# Substitutions in a minibinder against a cro/C1-type domain

The starting design is an 81-residue helical minibinder, set against an HTH cro/C1-type domain-containing protein from Mucilaginibacter pedocola. All structures and binding effects described here come from computation, not from experiment.

Target sequence: MIAAAIRQRRLKVNYSQEYVARQLGISQNAYSKFETGRCNITLMQALHLCEILDISLGELLRPVLKIA

Starting design: SVFDDVDEAVVKIKAMVSNAAAAGEDFSDELADEYAAEVRRLVRDIGRKYGLIPESVRILIDLFVDYLRELVEQERRRAAQ

In silico complex, binder last:
Amino acid sequence: MIAAAIRQRRLKVNYSQEYVARQLGISQNAYSKFETGRCNITLMQALHLCEILDISLGELLRPVLKIA
Amino acid sequence: SVFDDVDEAVVKIKAMVSNAAAAGEDFSDELADEYAAEVRRLVRDIGRKYGLIPESVRILIDLFVDYLRELVEQERRRAAQ
Repeated sequence: MIAAAIRQRRLKVNYSQEYVARQLGISQNAYSKFETGRCNITLMQALHLCEILDISLGELLRPVLKIA
Repeated sequence: SVFDDVDEAVVKIKAMVSNAAAAGEDFSDELADEYAAEVRRLVRDIGRKYGLIPESVRILIDLFVDYLRELVEQERRRAAQ
């Protein structure tokens, strides 16, 4: 759902998957599943990720916010 | 903007739960369901304001209702300590 947006923002701020996973308190393998879309991130996790990646929730959810 | 309204919805949901906790509310299943209905209303209002497609509204509802329920569960655990 927002997997590509998460990956794109992480790459923009030049953080590794391992670093972000450590900040979230999960394994790198678990984090990688968020970026490949294999697991859905919860909003609570997304809010924490927004703090780590210095991006607003609204911007991170942009791919979800489709207008007719 | 739709982004600003989404960010504000998070603030409103946090305030909804924190205000209820401060008032000494017992987070019964019925009260949690009433708050979930309010969250659905908030998201549907955003969807109407910006013309979001139904799939987007459904995804937002699922995310924000789940968030509300997790906050309520955290308050239930804190109150039980």

The binder's first and third helices lie against a largely nonpolar surface that includes target Leu43, Met44, Leu47 and Leu57. The loop before the third helix forms backbone hydrogen bonds with the target's C-terminal tail. Each mutant is made from, and compared with, the working design, the best one so far.

## L52I and L71G

Binder Leu52, in the loop, rests on target Leu65, and Leu71, in the third helix, on target Met44. What follows if they become isoleucine and glycine?

Prediction: A large loss of affinity. Ile52 only grazes the tail, Gly71 has no lasting contact, and binder Asp7 loses its hydrogen bonds to the target backbone. Poorer packing and a glycine-loosened helix could both contribute.

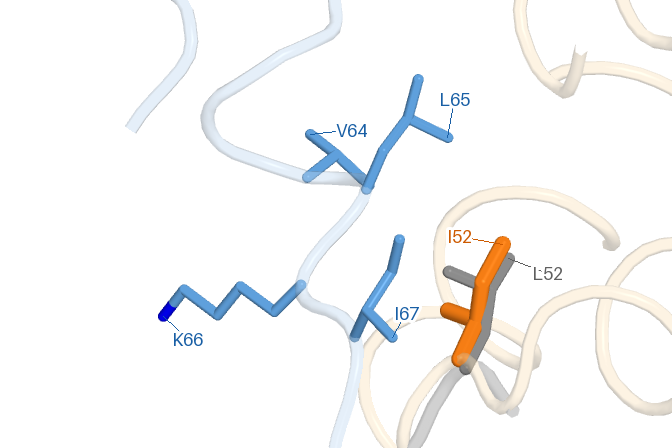
L52I beside target Val64, Leu65, Lys66 and Ile67, with the old side chain gray, the new one orange and target residues blue. These views use one predicted model apiece and draw its polar contacts as dashes; the text counts only contacts that most of the models share.

## Y67Q

Binder Tyr67, in the third helix, covers target Leu43, Met44 and Leu47. How does glutamine compare?

Prediction: The modelled interaction gets much weaker, and no reliable pose emerges. A slender polar side chain probably cannot cover this hydrophobic patch as the ring does.

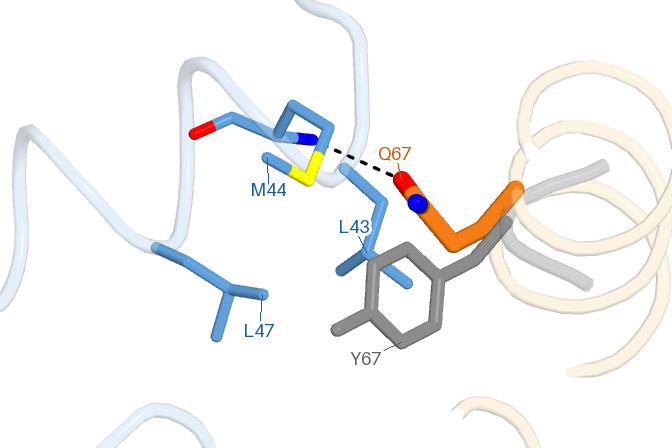
Y67Q with target Leu43, Met44 and Leu47.

## F3L, V10I and E70F

In the binder's first helix, Phe3 touches target Gly58, Arg62 and Leu65, and Val10 touches target Leu47. In the third, Glu70 meets target Met44. What do leucine, isoleucine and phenylalanine do here?

Prediction: This is a far poorer predicted binder. Leu3 trades target Leu65 for Glu59, and Ile10 shifts to target Leu57. Phe70 stays on Met44, but binder Leu71 and Gln74 leave it. Crowding is possible, though no single substitution can be blamed.

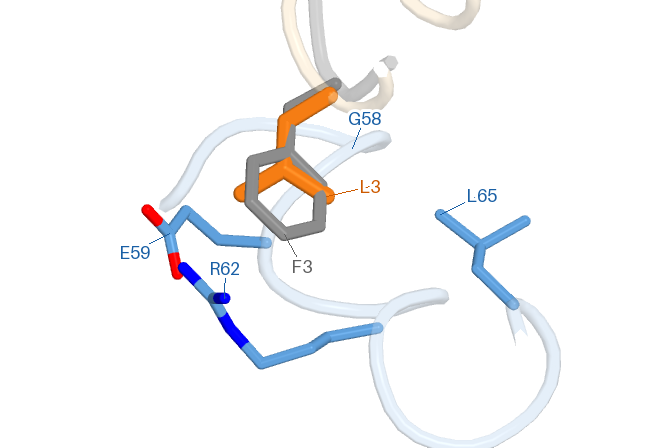
F3L with target Gly58, Glu59, Arg62 and Leu65.

## V43I, Y50H and E70S

In the binder's second helix, Val43 has no lasting target contact and Tyr50 brushes target Ile67. Glu70 lies against target Met44. What happens with isoleucine, histidine and serine, respectively?

Prediction: A gain in predicted affinity, so this becomes the working design. Ile43 and His50 contact the target much as their predecessors do, while Ser70 only skims Met44. Removing a charge beside methionine may help, but the contacts do not show which substitution matters.

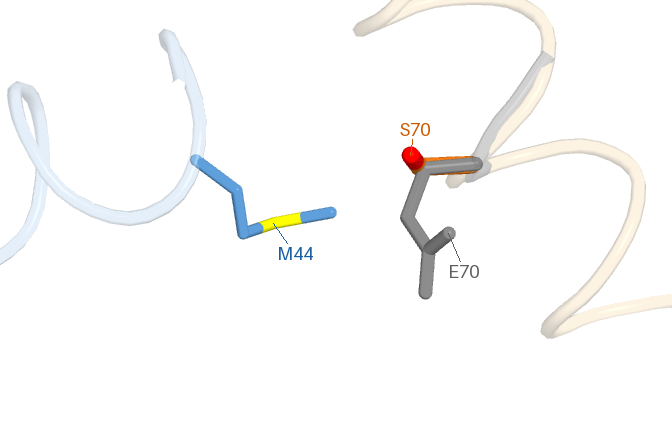
E70S beside target Met44.

## G51V, L52Y and I53R

In the binder's loop, Gly51 and Ile53 form backbone hydrogen bonds with target Ala68 and Lys66, respectively. Ile53 also lies against target Lys66, Ile67 and Ala68, and Leu52 against Leu65. What if the loop reads valine, tyrosine, arginine?

Prediction: The set is expected to reduce affinity. The backbone bonds survive and Tyr52 reaches target Ile67, but Arg53 loses that contact, and binder Val2 and Val6 leave target Leu65. Bulkier residues may seat the tail less well.

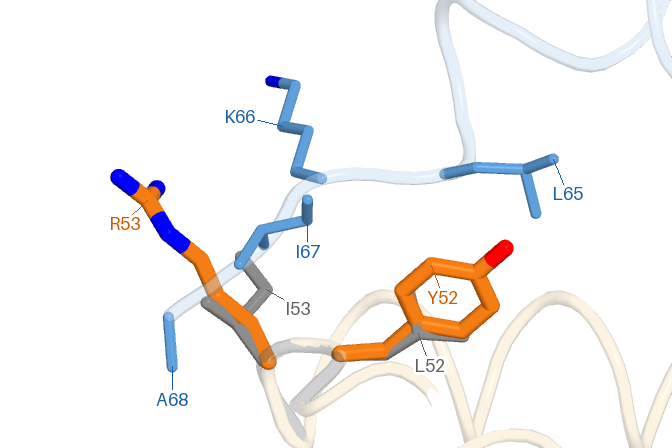
I53R and L52Y along target Leu65, Lys66, Ile67 and Ala68.

## D7E

Binder Asp7 hydrogen-bonds to the backbone of target Leu57 and Gly58, at the start of a helix. Does a longer acid change anything?

Prediction: Modelled affinity is about the same, and the working design keeps aspartate. Glu7 touches Leu57 without those bonds. Its negative charge may still suit the partial positive charge at a helix's N-terminal end.

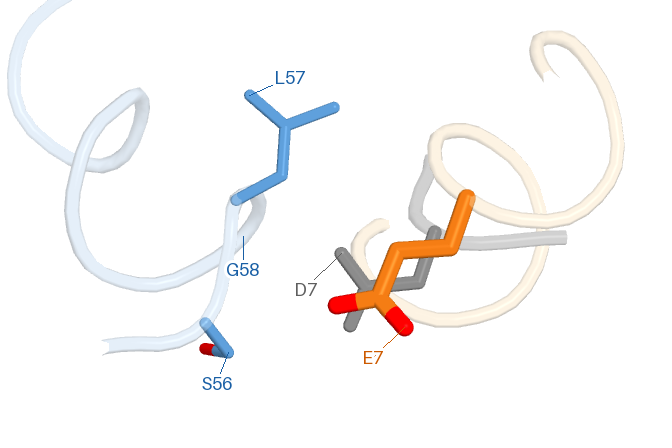
D7E near target Ser56, Leu57 and Gly58.

## S56W and D66T

In the binder's third helix, Ser56 hydrogen-bonds to the backbone of target Val64 and Lys66, while Asp66 grazes target Thr42. How do tryptophan and threonine fare?

Prediction: A large loss, with no dependable placement of the binder. Tryptophan lacks serine's hydroxyl and may obstruct the tail, though D66T could also contribute.

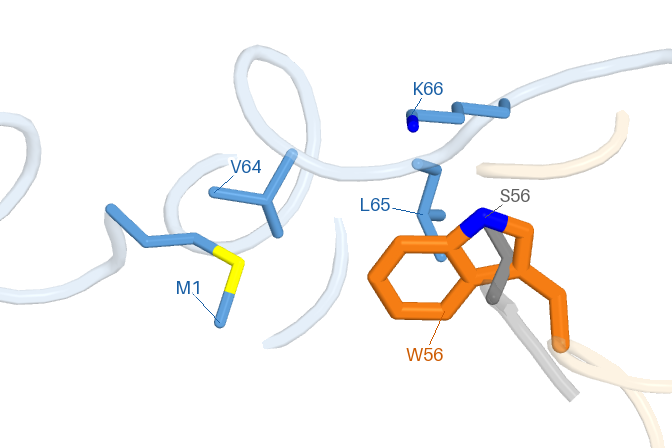
S56W with target Met1, Val64, Leu65 and Lys66.

## F3A

The ring of binder Phe3 lies against target Gly58, Arg62 and Leu65. What does trimming it to alanine do?

Prediction: The modelled interaction gets stronger, and F3A is carried forward. Ala3 touches target Gly58 and Glu59, binder Val6 reaches Gly58, and Asp7 adds a hydrogen bond to target Ser56. Target Leu65 loses binder Val2, Val6 and Leu52 but gains binder Ser56. Removing the ring may let the first helix settle closer.

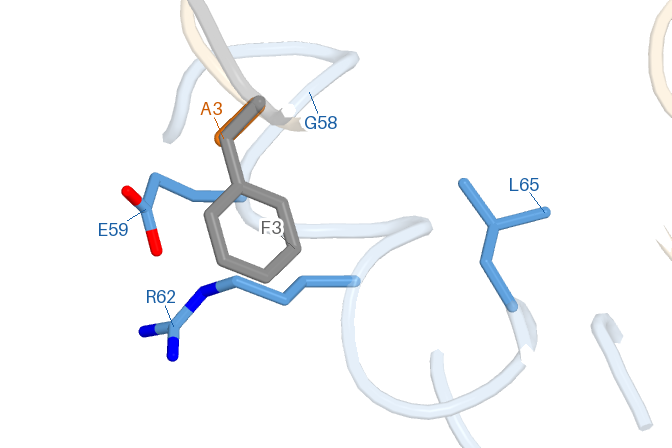
F3A with target Gly58, Glu59, Arg62 and Leu65.

## A3V, D7K and L52V

Binder Ala3 touches target Gly58 and Glu59, Asp7 bonds to target Ser56, Leu57 and Gly58, and Leu52 now only brushes the tail. What comes of valine, lysine and valine, respectively?

Prediction: Expected affinity falls sharply, and the pose is uncertain. Lysine plausibly suits the start of the target helix poorly, but either valine may share responsibility.

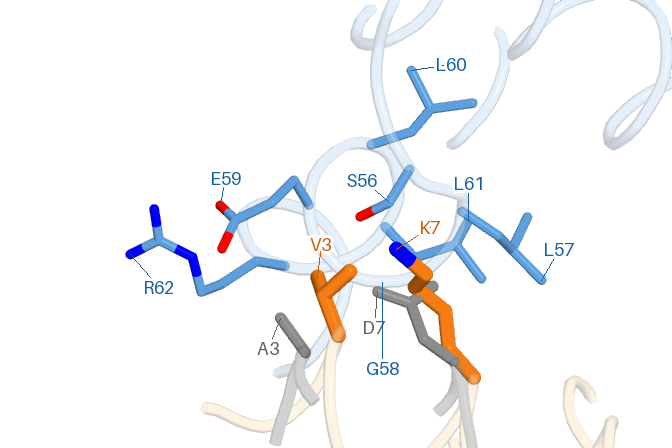
D7K and A3V, laid onto the earlier design's pose, near target Ser56, Leu57, Gly58 and Glu59.

## A3E, D26V and A37I

Binder Ala3 sits by target Gly58 and Glu59. Asp26, in a loop, and Ala37, in the second helix, make no lasting target contact. What if they become glutamate, valine and isoleucine?

Prediction: Essentially no change in modelled affinity, so none is kept. Glu3 forms a salt bridge with target Arg62, while Val26 and Ile37 stay off the interface. Contacts with target Leu65 return, but binder Phe64 leaves target Leu57, so gains and losses may cancel.

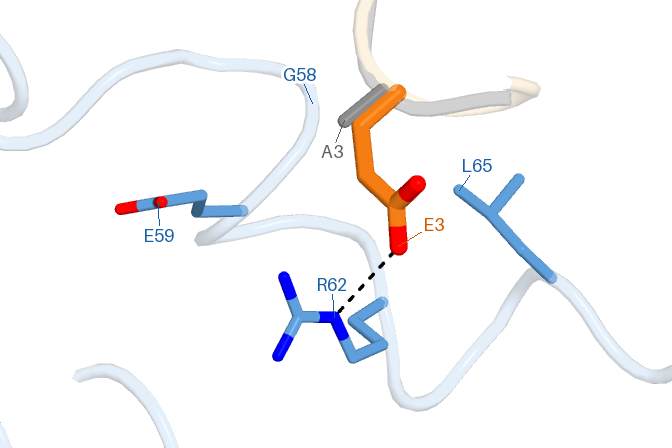
A3E with target Gly58, Glu59, Arg62 and Leu65.

## A3E and V10A

Binder Ala3 again starts beside target Gly58 and Glu59, and Val10 rests on target Leu47. How does glutamate at 3 fare with alanine at 10?

Prediction: This is a better predicted binder and the new working design. Glu3 lies against Gly58 and forms a salt bridge with target Arg62, and binder Val2, Val6 and Leu52 regain target Leu65. Ala10 only skims target Leu47 and Leu57. The previous mutant also has the salt bridge, so the smaller residue at 10 may matter, though neither substitution is tested alone.

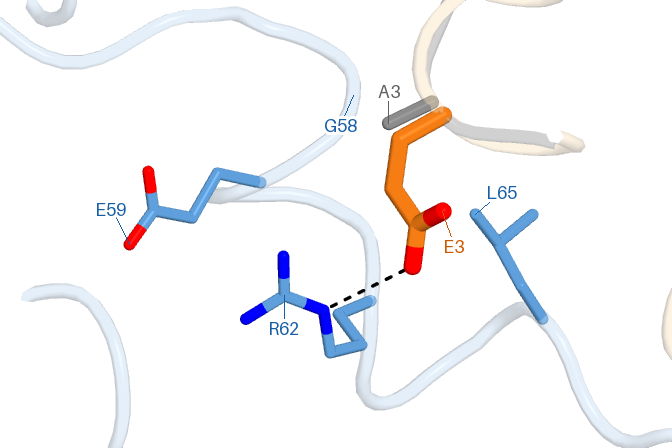
A3E beside target Gly58, Glu59, Arg62 and Leu65.

## V2I, F64M and D66E

Binder Val2, in the first helix, touches target Leu65. In the third, Phe64 rests on target Leu43, and Asp66 grazes target Thr42. What do isoleucine, methionine and glutamate bring?

Prediction: Together they are expected to reduce affinity greatly. Ile2 moves to target Arg62 and Ile67, Met64 keeps Leu43, and Glu66 brushes Thr42 and Leu43. Flexible methionine may support the interface less well than a ring, but the cause is not isolated.

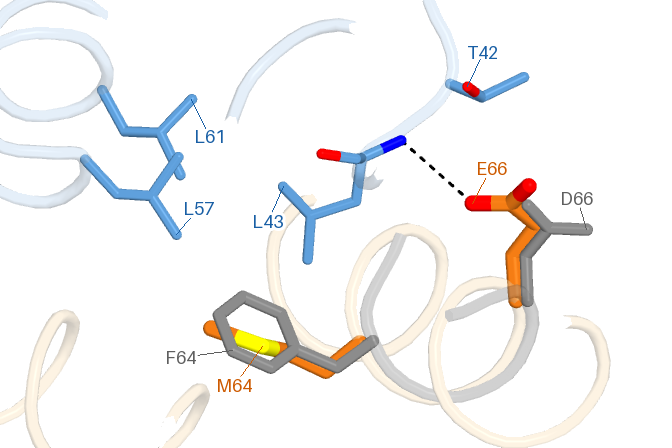
F64M and D66E with target Thr42, Leu43, Leu57 and Leu61.

## D7L

Binder Asp7 accepts hydrogen bonds from the backbone of target Leu57 and Gly58. What happens with leucine, similar in shape but nonpolar?

Prediction: The modelled interaction weakens. Leu7 scarcely reaches Leu57, and binder Val6 leaves Gly58. Since glutamate also loses the bonds without an evident penalty, charge or polarity seems more important than the exact bonds.

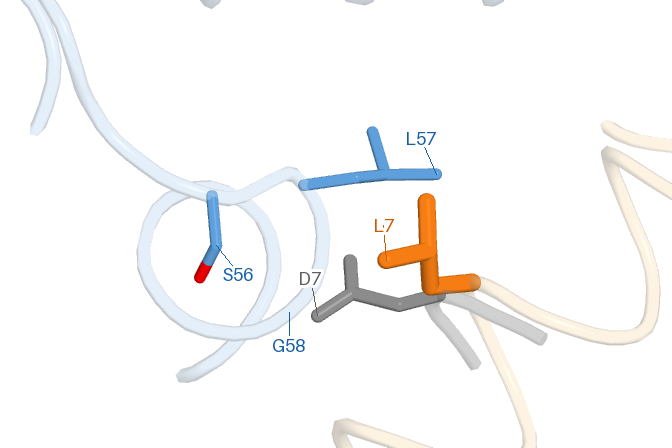
D7L near target Ser56, Leu57 and Gly58.

## L52Q, D66S and S70V

Binder Leu52 lies on target Leu65, while Asp66 and Ser70 lightly touch target Thr42 and Met44, respectively. What follows from glutamine, serine and valine?

Prediction: A much poorer predicted binder, without a trustworthy pose. Polar glutamine may be a poor partner for Leu65, although the helix substitutions could matter too.

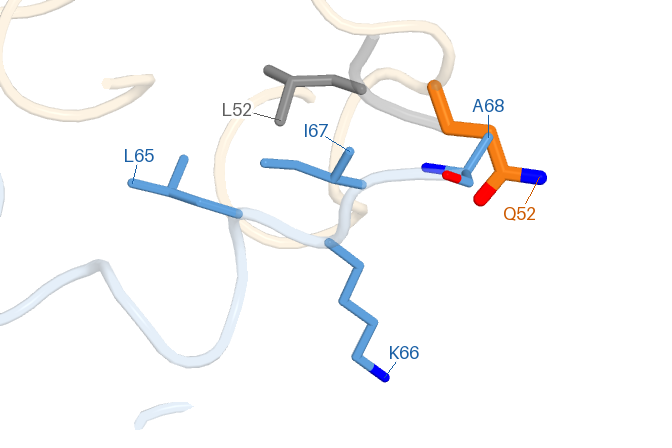
L52Q, laid onto the earlier design's pose, beside target Leu65, Lys66, Ile67 and Ala68.

## L52P and S56T

Binder Leu52 touches target Leu65, and binder Ser56 bonds to the backbone of target Val64 and Lys66. How do proline and threonine compare?

Prediction: A steep predicted loss, with the binder's position unresolved. Proline may distort the loop, and threonine, despite keeping a hydroxyl, may crowd the tail.

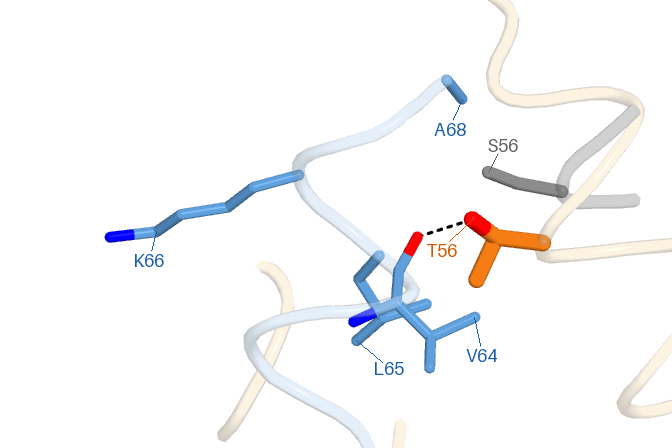
S56T with target Val64, Leu65, Lys66 and Ala68.

## E3K and F64I

Binder Glu3 touches target Gly58 and pairs with target Arg62, while Phe64 rests on target Leu43. What do lysine and isoleucine do?

Prediction: The modelled interaction gets far weaker, and no convincing pose is found. Lysine could repel Arg62, and isoleucine may not fill the ring's space; their effects cannot be separated.

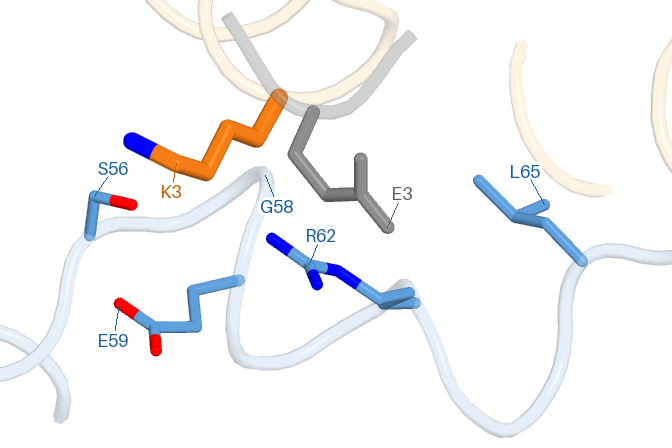
E3K near target Gly58, Glu59 and Arg62.

## L42I

Binder Leu42, in the second helix, has no lasting target contact. Does its isomer make a difference?

Prediction: Expected affinity is little changed, and leucine stays. Ile42 also remains off the interface, which probably explains the result, although binder Gln74 picks up target Met44.

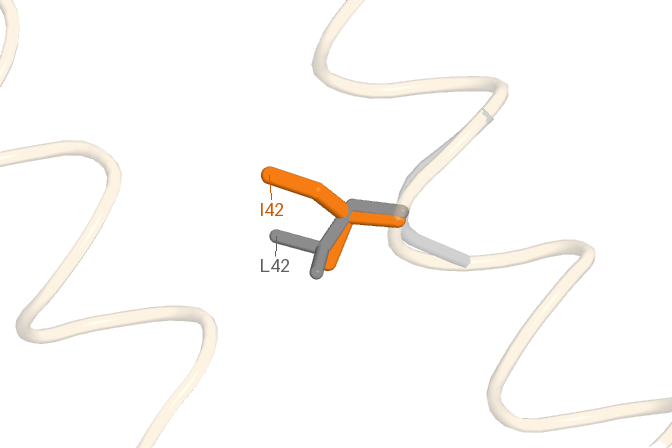
L42I, with no target residue close enough to be drawn.

## The resulting design

The best design overall is the one produced by A3E and V10A. Relative to the start it carries F3E, V10A, V43I, Y50H and E70S. It is a far better predicted binder, and its interface is modelled with confidence.

Final design: SVEDDVDEAAVKIKAMVSNAAAAGEDFSDELADEYAAEVRRLIRDIGRKHGLIPESVRILIDLFVDYLRSLVEQERRRAAQ

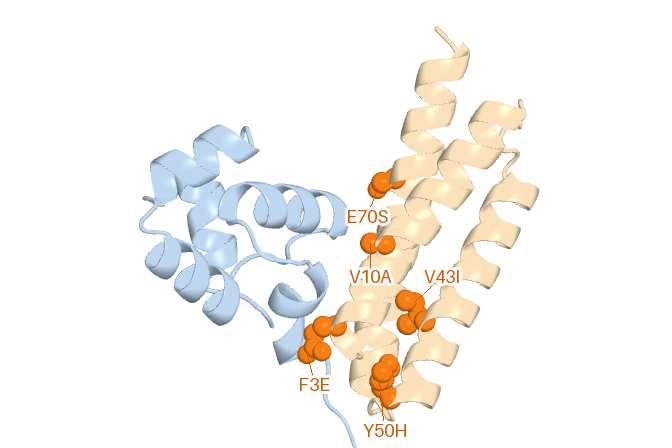
The whole final complex, with the target pale blue, the binder pale orange and side chains that differ from the start as orange spheres.

## What this target wants from a binder

The predictions favor hydrophobic cover for target Leu43, Met44 and Leu47, supplied by binder Phe64, Tyr67 and Leu71. The clearest evidence is for Tyr67, where glutamine alone brings a large predicted loss.

On the first helix, they favor an acid at binder position 7, facing the backbone of target Leu57 and Gly58, and disfavor leucine there. At position 3, alanine is preferred to phenylalanine, and glutamate facing target Arg62 does well alongside alanine at 10.

At the tail, the favored designs keep binder Gly51 and Ile53 for backbone pairing and a small hydroxyl-bearing side chain at binder Ser56. Nonpolar Val2, Val6, Leu52 and Leu60 surround target Leu65, while binder Ile59 meets target Met1 and Val64, and Leu63 meets target Leu61.

The predictions argue against lysine at binder positions 3 or 7 and against replacing Leu52, Ser56 or Phe64. These warnings are less certain, because each comes from mutants with several substitutions at once.